Exploring side chains on a nanobody designed against HPr

The target is HPr, a small bacterial phosphocarrier protein best known for relaying phosphate during sugar uptake. The binder is a nanobody, a single antibody domain of 119 residues.

Target sequence: MSQKIRLNETADVKEFVQAASKCDFDVDISYNRVIIDAKSILGILSMDLTKVLTVTCHGEDHEFNRFLQKFAVA

Starting nanobody: QVQLVESGGGLVQAGGSLRLSCAASGYTDHILVMGWYRQAPGKERELVAGINLSNGNTYYADSVKGRFTISRDNAKNTVYLQMNSLKPEDTAVYYCAALRRDPGLTEYWGQGTQVTVSS

The site centers on a helical stretch of HPr bearing Ile41, Leu42, Gly43, Leu45 and Ser46. Around it lie the loop residues Ser40, Met47 and Asp48, a strand running from Val34 to Ile36, and the helical residues Thr10 and Lys14. Both chains are numbered sequentially, so nanobody positions do not follow an antibody numbering scheme.

All structures and effects here are computer predictions, and none comes from a binding measurement. Each round makes one or two replacements in the parent sequence, meaning the best design so far, and is judged against it.

Round 1. Ser54Arg puts a long, positive side chain in the nanobody's CDR2, where serine has no steady contact with HPr. The replacement is computed to be neutral, and the parent stays. Arginine finds no lasting partner either, which probably explains the indifference.

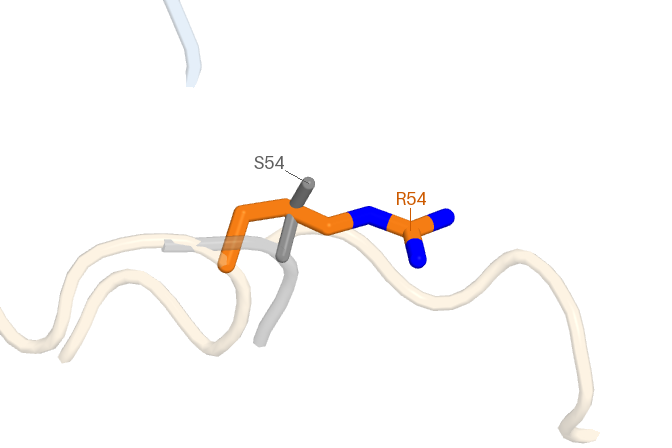
Ser54Arg, with the old side chain gray and the new one orange; target residues, blue in these close-ups, are too distant to appear. Throughout, dashed lines are the polar contacts of just the one model drawn; some don't hold up in repeat predictions, and the text doesn't count them.

Round 2. Arg101Val shortens a CDR3 residue that packs against the target's Val34. This is computed to be unfavorable and is dropped. The variant cannot be placed on HPr with confidence, so its contacts are unknown. Valine may lack the reach of arginine's long hydrocarbon stem.

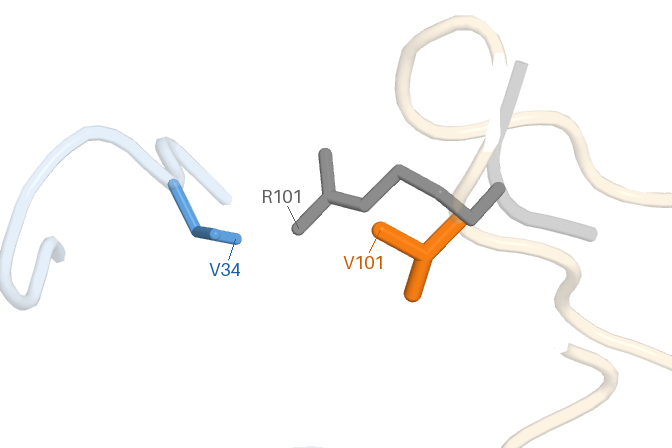
Arg101Val beside the target's Val34.

Round 3. Asn55Leu/Pro103Tyr alters CDR2 and CDR3 at positions with no steady hold on HPr. Together the replacements are computed to be favorable, and both enter the parent sequence. Leu55 now rests against the target's Asp48, while Tyr103 gains no regular partner. The added packing may help, but the two replacements' contributions cannot be separated.

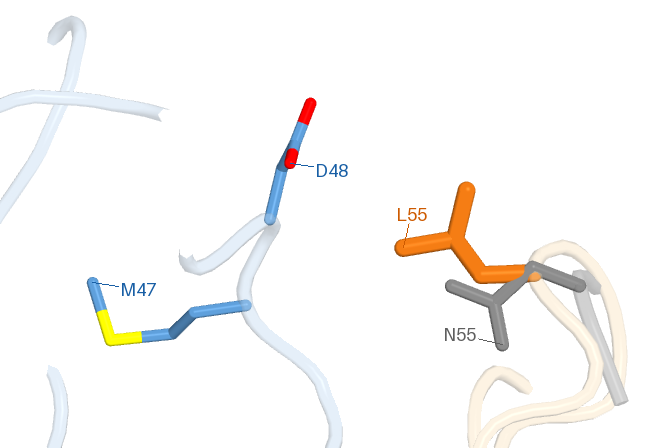
Asn55Leu with the target's Met47 and Asp48.

Round 4. Leu105Tyr brings an aromatic ring to a CDR3 position that touches Ile36 of HPr. The computed effect is favorable, and Tyr105 is carried forward. It still meets Ile36, but other contacts shift. The binder's Asn52 gains a hydrogen bond to the backbone of the target's Ser46, and its Tyr59 picks up packing against Thr10 and Leu45. Meanwhile the binder's Val33 leaves Leu42, Arg101 leaves Val34, and Asp62 loses its salt bridge to Lys14. A broad ring on the hydrophobic strand may settle the nanobody in a somewhat different position.

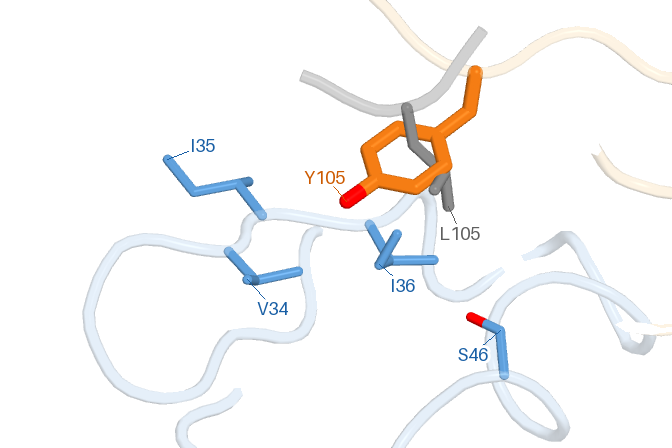
Leu105Tyr with the target's Val34, Ile35, Ile36 and Ser46.

Round 5. Arg100Tyr exchanges charge for a ring at a CDR3 position with no consistent target contact. The prediction is essentially unchanged, so Arg100 remains. Tyrosine also fails to engage HPr, suggesting that a ring offers little without a surface to lie on.

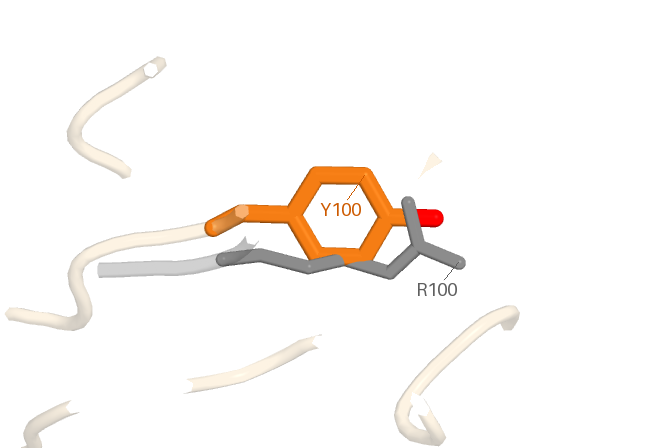
Arg100Tyr, with no target residue near enough to draw.

Round 6. Val33Ala/Tyr105Asn shrinks two binder residues: Val33 in CDR1, which packs against Leu45 and Ser46, and Tyr105, which covers Ile36. The pair is computed to be unfavorable and is set aside. Ala33 touches Leu42 and Ser46, while Asn105 stays on Ile36 and hydrogen-bonds to the backbone of the target's Ile35. The new bond may not repay the lost hydrophobic surface, though either replacement could be responsible.

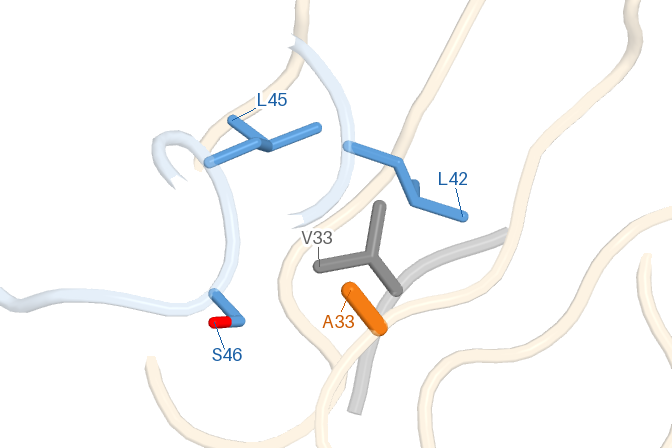
Val33Ala with the target's Leu42, Leu45 and Ser46.

Round 7. Asn52Gln adds one methylene to the CDR2 side chain that hydrogen-bonds to the backbone of HPr's Leu45 and Ser46. The result is computed to be strongly unfavorable, and the parent keeps Asn52. No reliable binding arrangement emerges. Hydrogen bonds depend on distance and angle, and a helix backbone has little freedom to adjust, so the same amide on a longer arm probably overshoots.

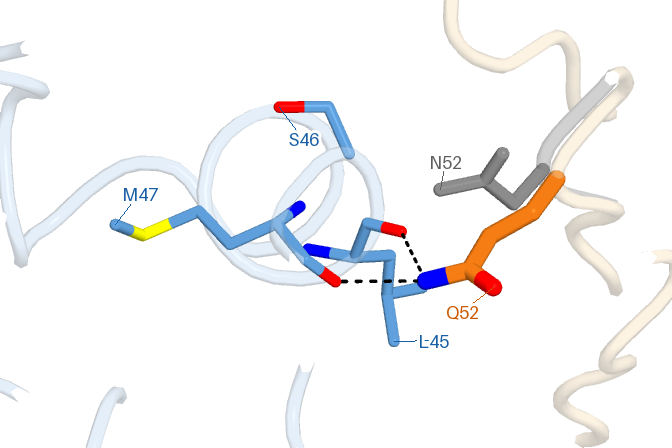
Asn52Gln with the target's Leu45, Ser46 and Met47.

Round 8. Tyr105Phe removes the hydroxyl from the binder ring that lies on Ile36. Computation finds little difference, and tyrosine is retained. Phenylalanine packs against both Val34 and Ile36 of the target. The ring therefore seems to be the useful part, with the hydroxyl dispensable.

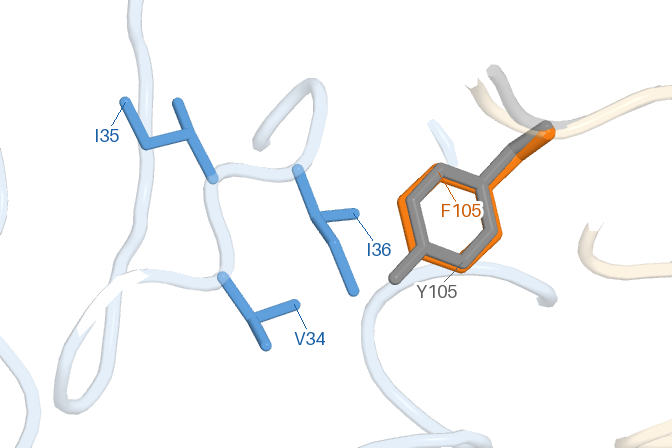
Tyr105Phe with the target's Val34, Ile35 and Ile36.

Round 9. Glu107Tyr replaces a CDR3 carboxylate that, in the current parent, hydrogen-bonds to Ser40 of HPr. It is computed to be unfavorable, so glutamate stays. Tyrosine also bonds to Ser40, yet the binder loses Asn52's bond to Ser46, Leu55's contact with Asp48 and Leu99's with Leu42. In exchange, its Val33 meets Leu42, Tyr105 meets Val34, and Asp62 pairs with Lys14 again. The bulkier residue may preserve its own bond at the cost of displacing the rest.

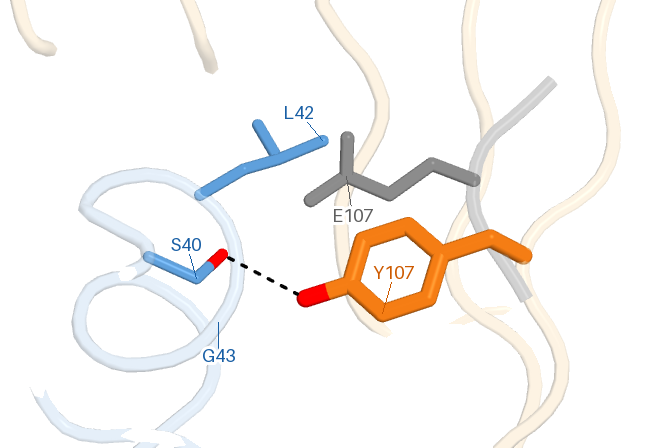
Glu107Tyr with the target's Ser40, Leu42 and Gly43.

Round 10. Tyr59His/Tyr105Pro changes two binder tyrosines, the first packed against Thr10, Ile41 and Leu45, the second against Ile36. A strongly unfavorable effect is computed, and neither replacement is kept. The modelled complex is too uncertain to read contacts from. Histidine is smaller and more polar, and proline constrains the loop backbone, so either or both could be at fault.

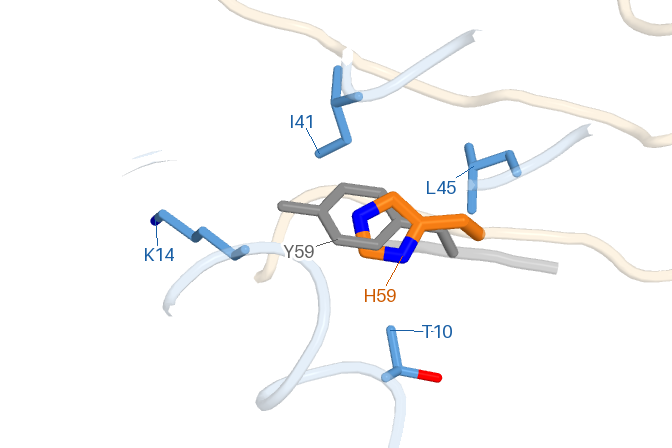
Tyr59His with the target's Thr10, Lys14, Ile41 and Leu45.

Round 11. Leu55Phe enlarges the CDR2 residue resting on the target's Asp48. This proves unfavorable in the computation, and Leu55 stands. Phenylalanine touches the same residue, so the contacts do not explain the decline. A rigid ring may simply fit this polar edge less well.

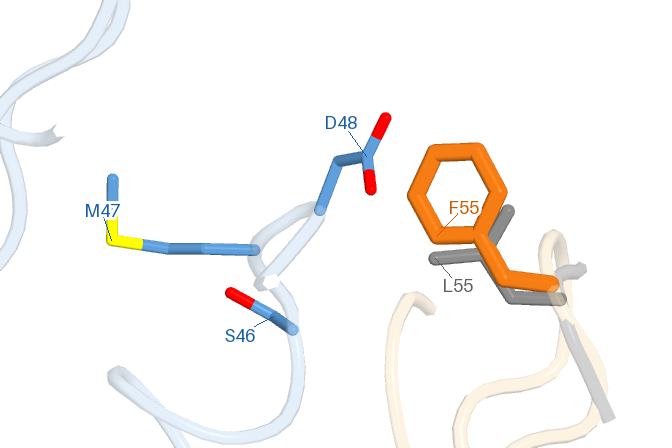
Leu55Phe with the target's Ser46, Met47 and Asp48.

Round 12. Val33Trp/Ala97Met adds bulk where the binder's Val33 meets Leu45 and Ser46 and where Ala97, in CDR3, grazes Leu42. The combination is computed to be strongly unfavorable and is discarded. The nanobody no longer has a well-defined position on HPr. Crowding against the central helix is plausible, although it cannot be pinned on one replacement.

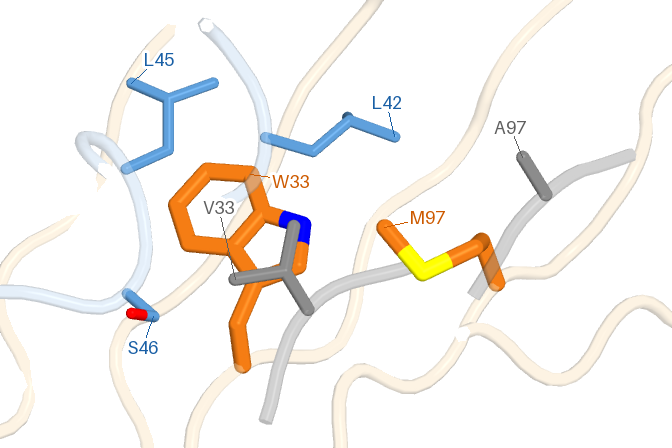
Val33Trp/Ala97Met with the target's Leu42, Leu45 and Ser46.

Round 13. Asn57Ser trims a CDR2 residue that makes no steady contact with HPr. The change is computed to be favorable, and the variant becomes the parent sequence. Serine has no regular partner either, but the binder's Glu107 now packs against Leu42. Any benefit is presumably indirect, perhaps through loop shape, and the contacts do not reveal how it arises.

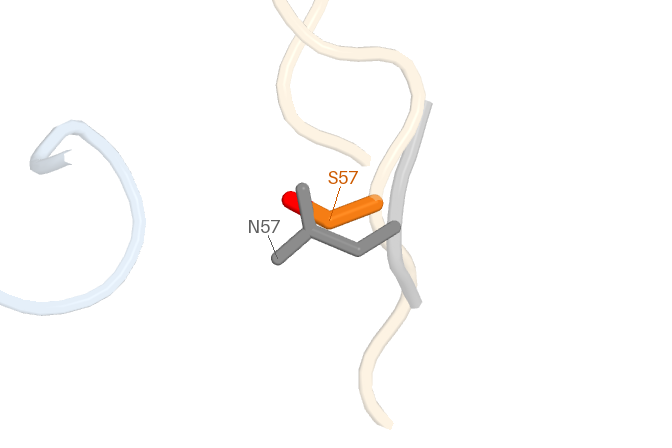
Asn57Ser, with no target residue within drawing range.

Round 14. Val33Ile/Leu99Ala enlarges the CDR1 residue on Leu45 and Ser46 while shortening a CDR3 residue on Leu42. The computed outcome is strongly unfavorable, leaving the parent as it is. Ile33 adds a contact with Leu42, and the binder's Tyr105 packs against Gly43 and bonds to its backbone. However, Ala99 only brushes Leu42, and the binder's Leu47 and Glu107 both lose it. Weaker enclosure of this target leucine is a likely cause, though neither replacement is tested alone.

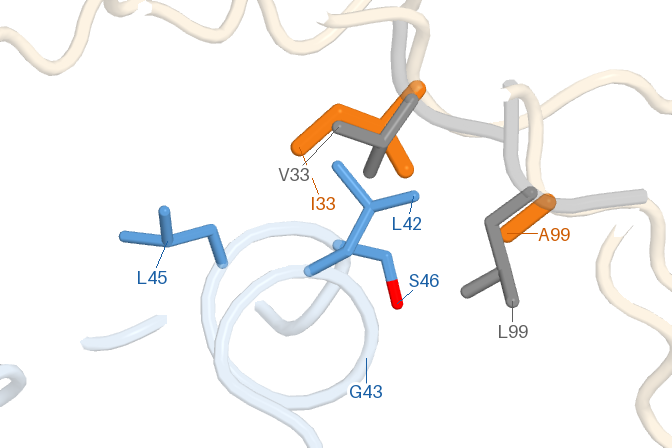
Val33Ile/Leu99Ala with the target's Leu42, Gly43, Leu45 and Ser46.

Round 15. Tyr105Val swaps the binder ring on Ile36 for a short, branched side chain. It is computed to be strongly unfavorable and is not adopted. Valine still touches Ile36, but the binder's Glu107 loses both Ser40 and Leu42, while Val33 regains Leu42 and Asp62 regains Lys14. Since tyrosine and phenylalanine perform alike, and leucine and valine each fall short of tyrosine, this position seems to need aromatic breadth as well as hydrophobicity.

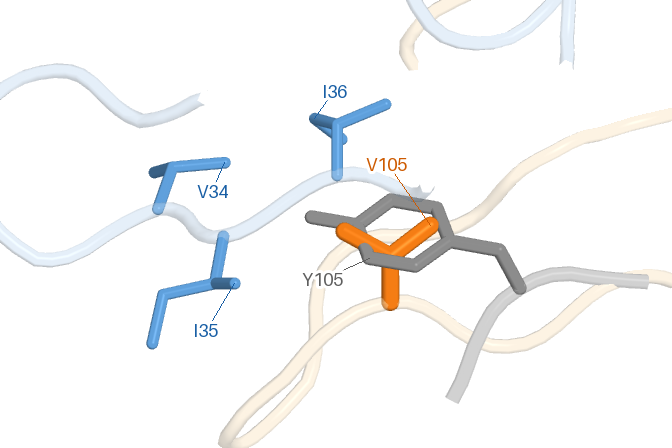
Tyr105Val with the target's Val34, Ile35 and Ile36.

Round 16. Leu53Ile moves a branch point in a CDR2 side chain with no lasting target contact. No appreciable effect is computed, and Leu53 is kept. Isoleucine likewise stays clear of HPr, so the difference in shape probably has little to act on.

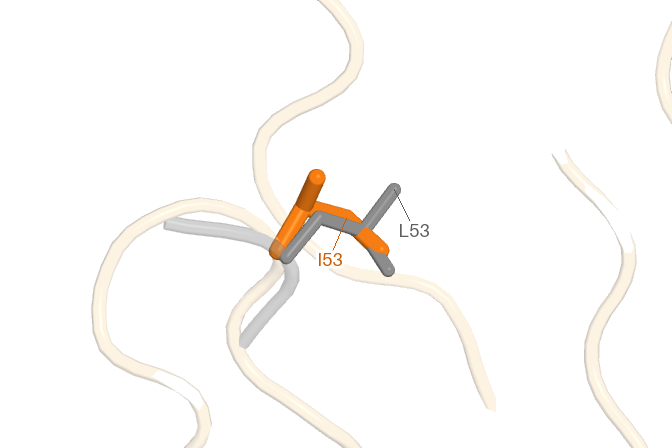
Leu53Ile, with no target residue close enough to show.

Round 17. Tyr59Gln puts a flexible amide in place of the CDR2 ring spanning HPr's Thr10, Ile41 and Leu45. The replacement is computed to be strongly unfavorable, and tyrosine remains. Glutamine touches Thr10 and Leu45 and hydrogen-bonds to Thr10, but it loses Ile41, and the binder's Leu47 comes away from Leu42. An extra polar bond appears to be poor compensation for a ring covering a hydrophobic patch.

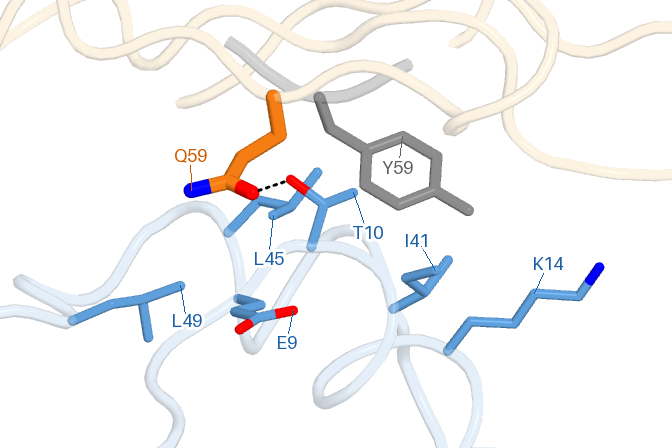
Tyr59Gln with the target's Glu9, Thr10, Lys14, Ile41, Leu45 and Leu49.

The best design carries Asn55Leu/Asn57Ser/Pro103Tyr/Leu105Tyr. It is computed to be far more favorable than the starting nanobody, although confidence in its predicted interface is only moderate.

Final nanobody: QVQLVESGGGLVQAGGSLRLSCAASGYTDHILVMGWYRQAPGKERELVAGINLSLGSTYYADSVKGRFTISRDNAKNTVYLQMNSLKPEDTAVYYCAALRRDYGYTEYWGQGTQVTVSS

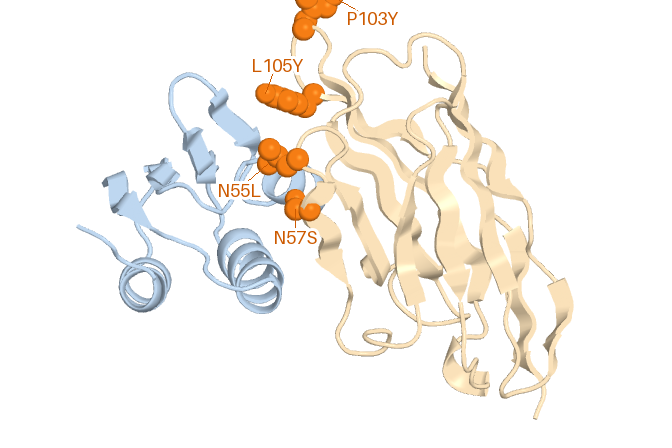
The whole final complex, with HPr pale blue, the nanobody pale orange and the side chains that differ from the start as orange spheres.

For this target, the predictions favor close hydrophobic packing around the central helix. The binder's Tyr37, Leu47 and Leu99 surround HPr's Leu42, with Leu47 also reaching Ile41, while Leu32 meets Ser46 and Val33 fits against Leu45 and Ser46. Aromatic rings suit the two flanks: tyrosine at binder position 59 over Thr10, Ile41 and Leu45, and tyrosine or phenylalanine at 105 over Ile36. The favored polar contacts come from the short amide of Asn52 at the helix backbone and from Glu107 at Ser40. At the edge, leucine is preferred to phenylalanine at position 55, and serine to asparagine at 57.

The predictions argue against lengthening Asn52, trading either flanking ring for a smaller or polar side chain, putting tyrosine at 107, or shortening Arg101 to valine. Resizing the residues around Leu42 also fares poorly, though that evidence comes only from paired replacements. The salt bridge from the binder's Asp62 to Lys14 appears dispensable, and the replacements tried at positions 53, 54 and 100 bring no clear predicted gain.